The target was a bacterial peptidase.

Target sequence: MSPQGEEARPRATDIQREGSPVSSPATGLVVGTGAYVYDVVRPWGMLPPGHSFGLISHVAVDSADRVYFYQRKDPPILVFDREGNFLSGWGDGRLRDAHGIYVGPDDHLYVCNRDEHEVLELTPDGRIVLTLGQRGRPALQAPFNHPADVAVAANGDIYVADGYGNSAVHRFSAGGKHLGSWGMPGAARGQFTTPHGIWVDATDRVLVADRENNRVQLFSPEGDFYAEWSDLYHPMDIYVDPAGTVYVTDQIPRITMYSPDGRMLARGRPSAYGGHGVWGDSRGNLYLAEVNVNQVTKLARRPIA

Starting minibinder sequence: MIKMFKFDADRPFDEIKEEVLEIAKKYGVDVDPSLLPISKSFKFIGEDIEVFYDDEKNQVVLTLFLPEN

Backbone model:
Amino acid sequence: MSPQGEEARPRATDIQREGSPVSSPATGLVVGTGAYVYDVVRPWGMLPPGHSFGLISHVAVDSADRVYFYQRKDPPILVFDREGNFLSGWGDGRLRDAHGIYVGPDDHLYVCNRDEHEVLELTPDGRIVLTLGQRGRPALQAPFNHPADVAVAANGDIYVADGYGNSAVHRFSAGGKHLGSWGMPGAARGQFTTPHGIWVDATDRVLVADRENNRVQLFSPEGDFYAEWSDLYHPMDIYVDPAGTVYVTDQIPRITMYSPDGRMLARGRPSAYGGHGVWGDSRGNLYLAEVNVNQVTKLARRPIA
Amino acid sequence: MIKMFKFDADRPFDEIKEEVLEIAKKYGVDVDPSLLPISKSFKFIGEDIEVFYDDEKNQVVLTLFLPEN
Repeated sequence: MSPQGEEARPRATDIQREGSPVSSPATGLVVGTGAYVYDVVRPWGMLPPGHSFGLISHVAVDSADRVYFYQRKDPPILVFDREGNFLSGWGDGRLRDAHGIYVGPDDHLYVCNRDEHEVLELTPDGRIVLTLGQRGRPALQAPFNHPADVAVAANGDIYVADGYGNSAVHRFSAGGKHLGSWGMPGAARGQFTTPHGIWVDATDRVLVADRENNRVQLFSPEGDFYAEWSDLYHPMDIYVDPAGTVYVTDQIPRITMYSPDGRMLARGRPSAYGGHGVWGDSRGNLYLAEVNVNQVTKLARRPIA
Repeated sequence: MIKMFKFDADRPFDEIKEEVLEIAKKYGVDVDPSLLPISKSFKFIGEDIEVFYDDEKNQVVLTLFLPEN
């Protein structure tokens, strides 16, 4: 039985605001190449008066284009619509060590509480329904020791990049049963140095941003090595859009777009300090969590042709 | 039993390394110093010890995984 009586709930009365301003104009900066060209919008997201962003670690977008930012400041979850209007903030007291956030197929949220050594699944209304790991108890090369990121496969299996204290990827069933793990410290194929970002694409490839090894590694669901993509510098996060385009942020800082087979399609430098997290909406816009400057950046995609 | 120690990485890494080795030795964990080239891209994982650089907090983190008394 899960002992989870705690919930990360919306505080609608604390955070709803009527008459939010229209989104800010674009900065005039245009970045990217080829078919991936964007107007840079920063700052983005309109908070209620007297509020400010803290350290924003990651971003996710749900099926209704609600944009979730995960931060190390109360409220740790901030929710905006696609236009940057503030919708809600929640999670105070329970969600304290923000790192990865992921939105799964049913709009459930998956969050990494890095320094609490746990990964949580939350309903869309913020109720905890699954806890992976043991809160406050690191485990050596086992779930978890400062987990960085989480992704969910189409079949509901949960993959965790356990990357700060450990050098591993862990796979769980949708119900939380530990199915397997792979990795060890190092730079050989199948090894990691700070596996920091993770994504499972529509063909069930597990993509891992192997940050200090300057590569993305691709694996089977069971951890068998398929390929690596290099010409990256400390890759931080991976997003794959519905068309199969892979977006990788790195610490130059820059964003790189790859075809599903790893050919570079485009590259740009839209971040001032680095996209620690990245996700896209249904219109092809991208949202960047810029951890070092307490700001949210939107990349508003220009129409092709 | 788990013991965790954090070191401000603004300090010289050679000084941090000496303290890490001294603490590990105090708790009966003997680490070959050549395996700890502590840096901002460093991670070491042994049977009962983990050392890494936390770039988000600018700290070196030492964790010892010790038997219960």

All structures and changes in binding described here were predicted by computer, not measured in the lab.

## Mutant 1: positions 43 and 47

The first mutant changed the binder's lysine 43 to tyrosine and glutamate 47 to phenylalanine. Lys43, on strand 2, had hydrogen-bonded to the target backbone at Gly163, Tyr164 and Asn166, while loop residue Glu47 had only grazed the target's Leu140.

The mutant underperformed badly in silico and was dropped. It could not be placed reliably on the target. A bulky ring was probably a poor replacement for lysine's slender, hydrogen-bonding side chain, though either substitution could have been responsible.

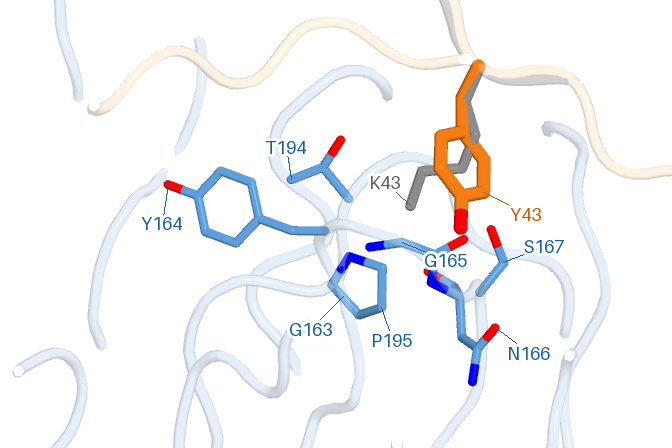
Lysine 43 to tyrosine, overlaid on the earlier design's pose, with the old side chain gray, the new one orange, and target residues including Gly163, Tyr164 and Asn166 blue. Here and below, any dashes link polar atoms that lie close in one sampled model; only those that persist from model to model count as bonds in the text.

## Mutant 2: position 47

Next came glutamate 47 to lysine, at the binder loop position that had brushed the target's Leu140.

Predicted affinity was higher, making this the best design so far. Lys47 itself still hardly reached Leu140. Nearby, binder Lys43 gained packing against target Thr193, and binder Ile45 lost its packing against Leu140. The charge reversal may have shifted how strand 2 sat, but the contacts of Lys47 did not explain the gain.

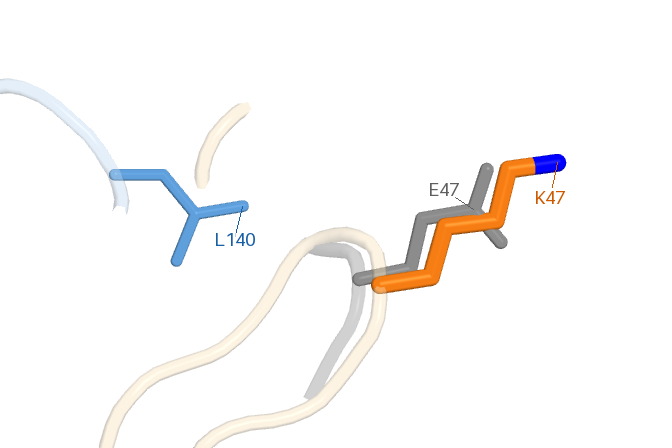
Glutamate 47 to lysine, beside target Leu140.

## Mutant 3: position 48

This mutant changed aspartate 48 to asparagine. In the same binder loop, Asp48 had made only glancing contact with target Leu140.

Predicted binding was essentially unchanged, and the mutant was not kept. Asn48 had no lasting contact with the target, suggesting that the charge here mattered little.

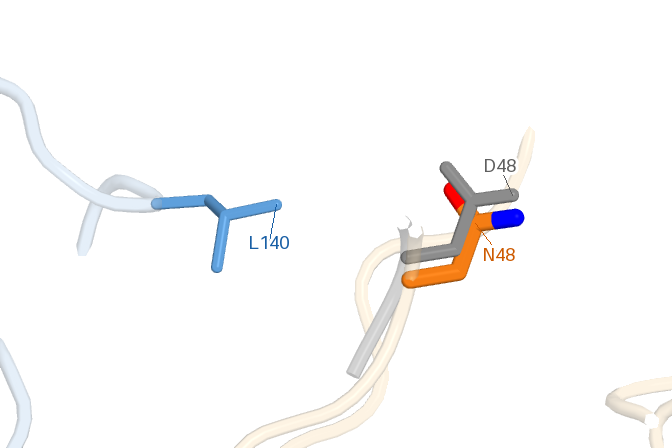
Aspartate 48 to asparagine, with target Leu140.

## Mutant 4: position 43

Here the substitution was lysine 43 to glutamine. In the best design so far, Lys43 hydrogen-bonded to the target's Ser167 and to its backbone at Gly163, Tyr164, Asn166 and Thr193, and also rested against Thr193.

The change was predicted to weaken binding greatly and was rejected. No dependable bound arrangement emerged. Lysine's charged amino group can donate hydrogen bonds to several oxygens at once, which a shorter, neutral amide probably could not match.

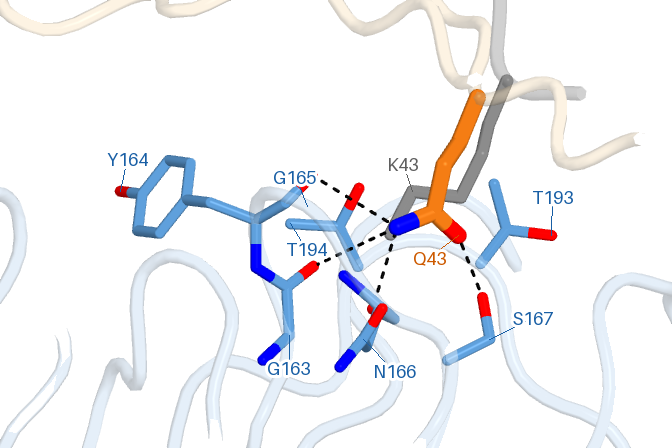
Lysine 43 to glutamine, with target Gly163 to Ser167 and Thr193.

## Mutant 5: position 55

Changing aspartate 55 to tyrosine replaced a binder loop residue that had formed a salt bridge with the target's Arg211.

Predicted affinity was much lower, so aspartate stayed. Tyr55 only skimmed target Arg211 and Gln251. Binder Glu50 moved its packing from target Leu140 to Gly165, and binder Glu56 settled against target Tyr164. The likely cost was the salt bridge, which a neutral ring could not supply.

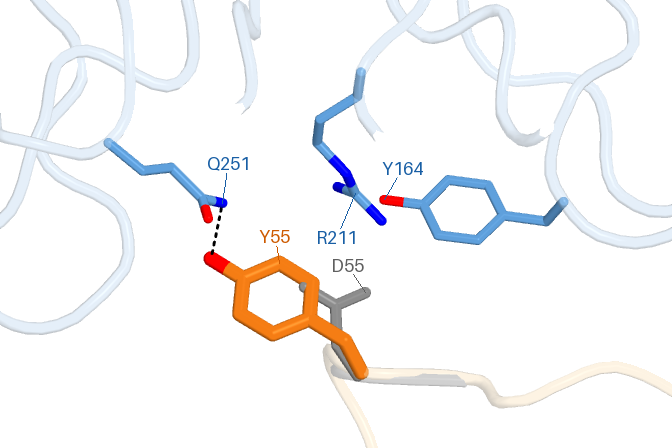
Aspartate 55 to tyrosine, with target Tyr164, Arg211 and Gln251.

## Mutant 6: positions 46 and 65

This mutant combined glycine 46 to arginine with phenylalanine 65 to asparagine. Gly46, on strand 2, had lightly touched target Leu140, and Phe65, on strand 4, had lain against target Ala139 and Leu140.

The pair was expected to hurt binding and was set aside. Both new residues merely grazed Leu140, and binder Lys43 stopped packing against target Thr193, although the binder's Glu50 and Glu56 gained some packing. Removing an aromatic ring from a hydrophobic patch was a plausible cause, but its effect could not be separated from that of the arginine.

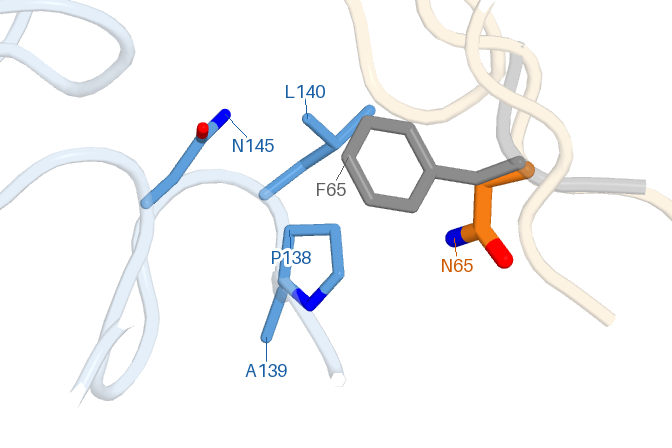
Phenylalanine 65 to asparagine, with target Pro138, Ala139, Leu140 and Asn145.

## Mutant 7: positions 2 and 52

The substitutions were isoleucine 2 to lysine and phenylalanine 52 to leucine. Ile2, on strand 1, had rested on target Pro138, and Phe52, on strand 3, on target His146, Tyr164 and Gly165.

This mutant greatly underperformed the best design so far in silico and was discarded. Its position on the target was uncertain. Each substitution altered a nonpolar contact, so either or both may have spoiled the fit.

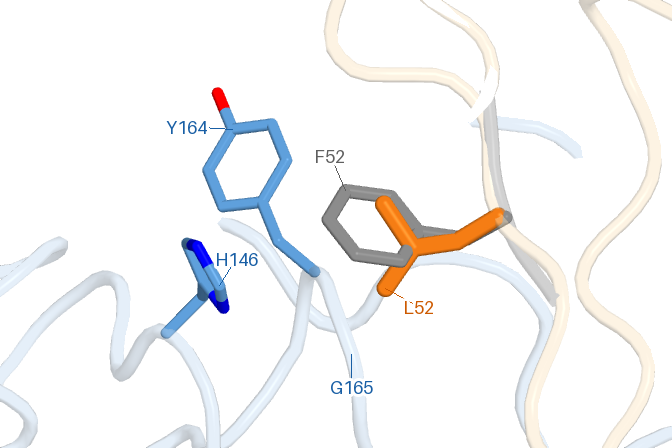
Phenylalanine 52 to leucine, overlaid on the earlier design's pose, with target His146, Tyr164 and Gly165.

## Mutant 8: positions 2 and 48

Isoleucine 2 to valine was paired with aspartate 48 to asparagine. Ile2 had packed against target Pro138, while Asp48 had scarcely reached target Leu140.

Together they were predicted to strengthen binding, and both entered the best design so far. Val2 still sat on Pro138, and Asn48 made no stable target contact. Since Asn48 alone had made no clear difference, the gain probably came from valine, by itself or in combination. The smaller side chain may have fitted the proline better, though the contacts showed no such difference.

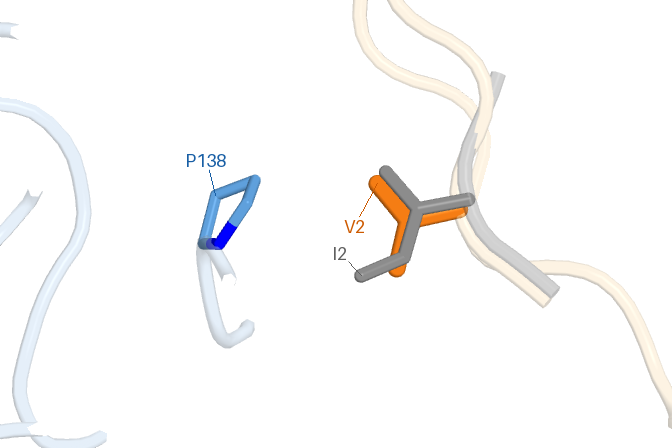
Isoleucine 2 to valine, beside target Pro138.

## Mutant 9: positions 43 and 45

Both substitutions lay on strand 2: lysine 43 to asparagine and isoleucine 45 to glutamine. Lys43 had held its network of hydrogen bonds to the target backbone, and Ile45 had nestled against target Gln141, Asn166 and Pro185.

Predicted affinity was far lower, and neither was kept. Asn43 bonded only to the backbone of target Tyr164. Gln45 packed against target Leu140, Gln141 and Pro185 and hydrogen-bonded to Gln141 and the Gly165 backbone. These contacts apparently could not replace the lysine network, although Gln45 may have carried its own cost.

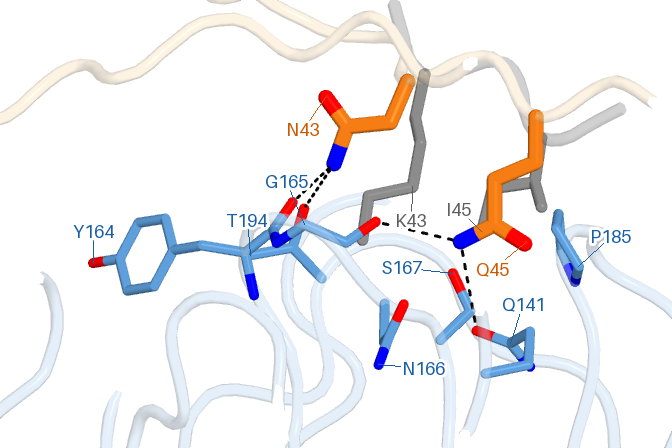
Lysine 43 to asparagine and isoleucine 45 to glutamine, with target Gln141, Tyr164, Gly165, Asn166 and Pro185.

## Mutant 10: position 43

Lysine 43 to glutamine came up again, now in a binder carrying Val2 and Asn48. The lysine had bonded to target Ser167 and the backbone of Gly163, Tyr164, Asn166 and Thr193.

Once more the substitution was expected to hurt severely, and lysine was retained. This time Gln43 could be placed, keeping the bonds to Tyr164, Asn166 and Ser167 but losing Gly163 and Thr193. A partial network without the positive charge seemed insufficient.

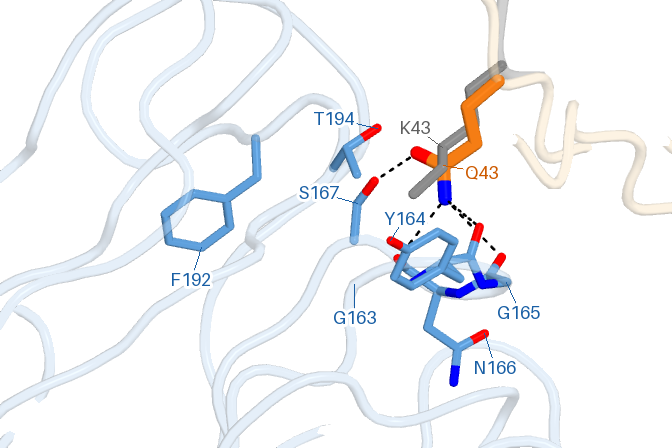
Lysine 43 to glutamine, with target Gly163 to Ser167, Phe192 and Thr194.

## Mutant 11: positions 2 and 43

This mutant changed valine 2 to histidine and lysine 43 to threonine. Val2 had lain on target Pro138, and Lys43 had linked the target loops bearing Tyr164 and Thr193.

It underperformed by a wide margin in silico and was dropped. His2 kept the Pro138 contact, whereas Thr43 only brushed target Tyr164, Gly165 and Thr194. Threonine's short reach was the likelier cause, given the earlier results at position 43, but histidine was not tested alone.

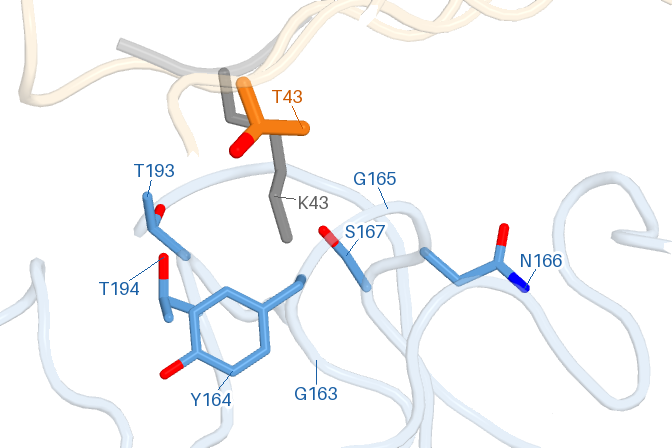
Lysine 43 to threonine, with target Gly163 to Ser167, Thr193 and Thr194.

## Mutant 12: position 69

Asparagine 69 to aspartate altered the binder's C-terminal residue, which had no persistent target contact.

Predicted affinity stayed about level, and the substitution was not adopted. Asp69 did not engage the target either, which probably explained why the added charge mattered so little.

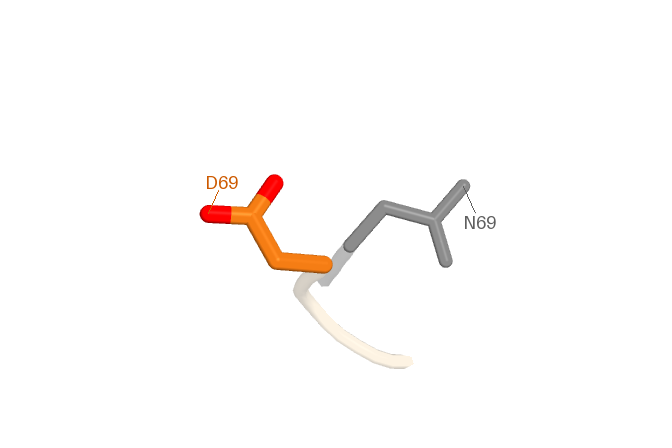
Asparagine 69 to aspartate, with no target residue near enough to show.

## Mutant 13: positions 52 and 56

Phenylalanine 52 to valine came with glutamate 56 to phenylalanine. Phe52 had covered target His146, Tyr164 and Gly165. Glu56, in a binder loop, had formed salt bridges with target Arg72 and Arg114 and hydrogen bonds with His99, Tyr164 and His276.

The pair was predicted to weaken binding sharply and was rejected. No trustworthy complex was obtained. Losing aromatic packing and putting a nonpolar ring into a basic, polar site could each have contributed.

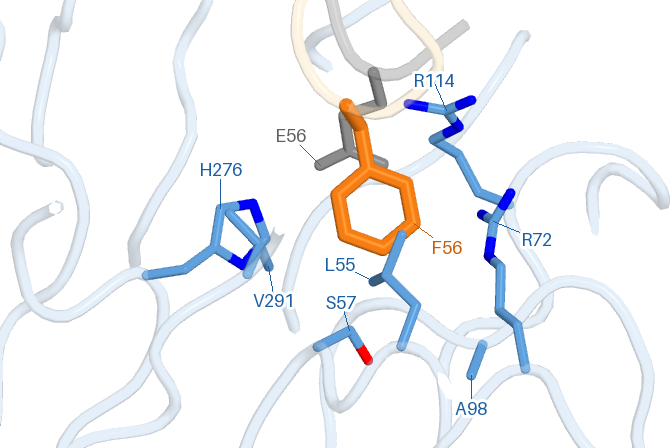
Glutamate 56 to phenylalanine, with target residues including Arg72, Arg114 and His276.

## Mutant 14: positions 23 and 50

The substitutions were isoleucine 23 to alanine and glutamate 50 to serine. Ile23, in helix 1, had made no regular target contact. Glu50, on strand 3, had leaned on target Leu140 and hydrogen-bonded to Asn145.

The mutant outperformed the best design so far in silico and replaced it. Ser50 kept the Asn145 bond and added one to the target's Gly165 backbone, while Ala23 stayed out of the interface. Binder Ile45 regained target Leu140, and binder Phe65 reached target Pro138. A smaller, neutral residue at position 50 may have let the sheet settle closer, though an indirect effect of Ala23 remained possible.

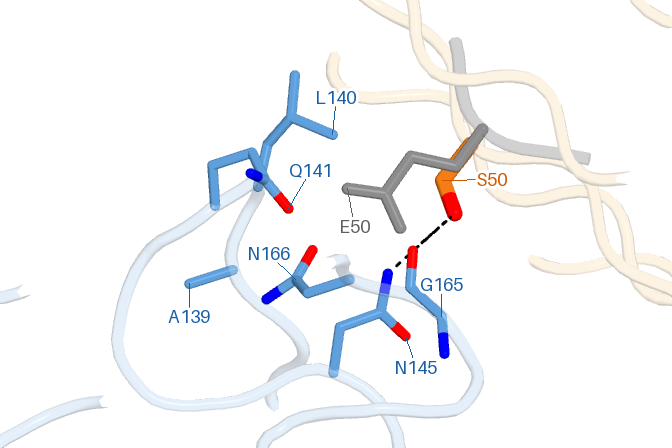
Glutamate 50 to serine, with target residues including Leu140, Asn145 and Gly165.

## Mutant 15: position 50

Serine 50 to asparagine replaced the binder residue that had bonded to target Asn145 and the Gly165 backbone.

The two designs performed alike in silico, so serine stayed. Asn50 preserved those bonds and packed against Gly165, and binder Lys43 added packing against target Gly165 and Asn166. Either small polar side chain seemed able to do the job.

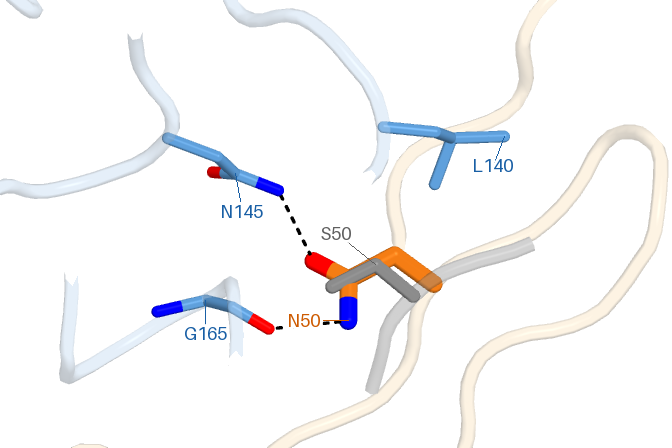
Serine 50 to asparagine, with target Leu140, Asn145 and Gly165.

## Mutant 16: position 49

This mutant changed isoleucine 49 to proline on strand 3, where Ile49 had made only faint contact with target Leu140.

Predicted affinity was much lower, and the mutant was discarded. Pro49 had no consistent target contact. Binder Ile45 traded target Leu140 for Ser167, binder Lys43 lost its bond to target Thr193, and binder Phe65 left target Pro138. Proline lacks a backbone amide hydrogen and fits strands poorly, so it probably distorted the sheet that positioned these side chains.

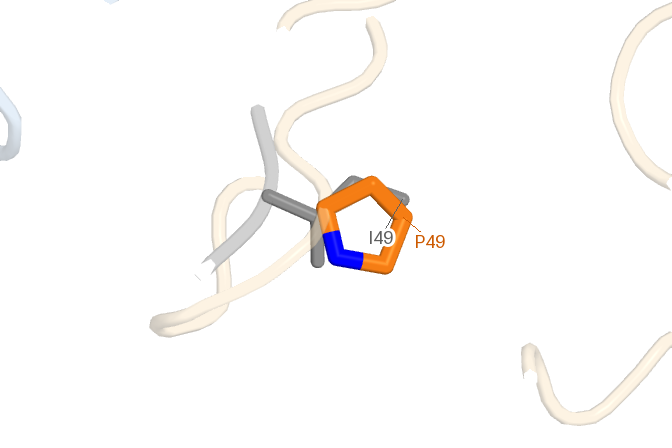
Isoleucine 49 to proline, with no target residue close enough to appear.

## Mutant 17: positions 6 and 52

Lysine 6 to arginine was combined with phenylalanine 52 to valine. Lys6, on strand 1, had just reached target Asp115, and Phe52 had packed against target His146, Tyr164 and Gly165.

The combination was expected to hurt greatly and was not kept. Arg6 hydrogen-bonded to His146 but lay near the like charge of target Arg114. Val52 hardly touched Tyr164 and Gly165, and binder Ser50 lost its bond to target Asn145. Repulsion, lost packing or both could have been at fault.

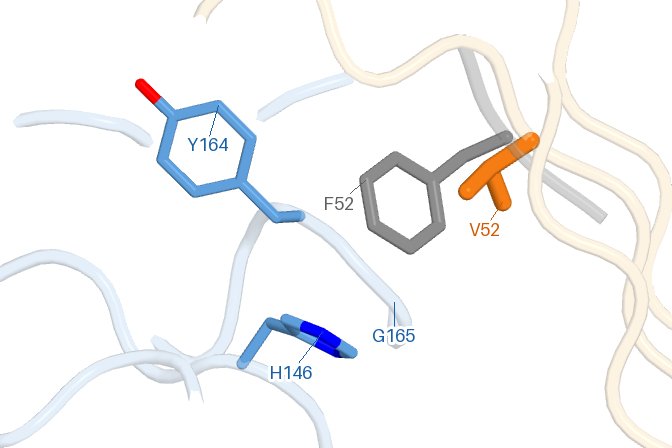
Phenylalanine 52 to valine, with target His146, Tyr164 and Gly165.

## What the predictions favored

The best design overall was mutant 14, with a confidently modelled interface and far higher predicted affinity than the start. It carried isoleucine 2 to valine, isoleucine 23 to alanine, glutamate 47 to lysine, aspartate 48 to asparagine and glutamate 50 to serine.

Final sequence: MVKMFKFDADRPFDEIKEEVLEAAKKYGVDVDPSLLPISKSFKFIGKNISVFYDDEKNQVVLTLFLPEN

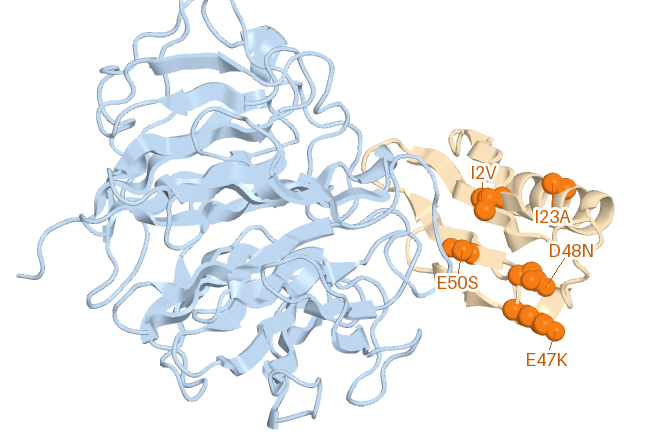
The final complex, with the target pale blue, the binder pale orange, and side chains that differ from the start as orange spheres.

The predictions most clearly favored lysine at binder position 43, long and charged enough to bond with the target loops around Tyr164 and Thr193. They also favored an acidic stretch facing the target's arginines: Asp54 with Arg114, Asp55 with Arg211, and Glu56 with Arg72 and Arg114. Of these, only Asp55 was tested alone. Beside them, binder Lys57 paired with target Asp97 and Asp115.

Nonpolar packing completed the modelled interface. Binder Phe52 covered target His146 and Tyr164, while the binder's Val2, Met4, Ile45 and Phe65 lined the target loop from Pro138 to Gln141. Aromatic rings appeared preferable at binder positions 52 and 65, though that evidence came only from paired substitutions. Position 50 suited a small, neutral hydrogen-bonding residue such as serine or asparagine.

The predictions argued against replacing the binder's Lys43, trading its Asp55 salt bridge for a neutral ring, putting proline at position 49 in strand 3 and, less certainly, shrinking its interface phenylalanines.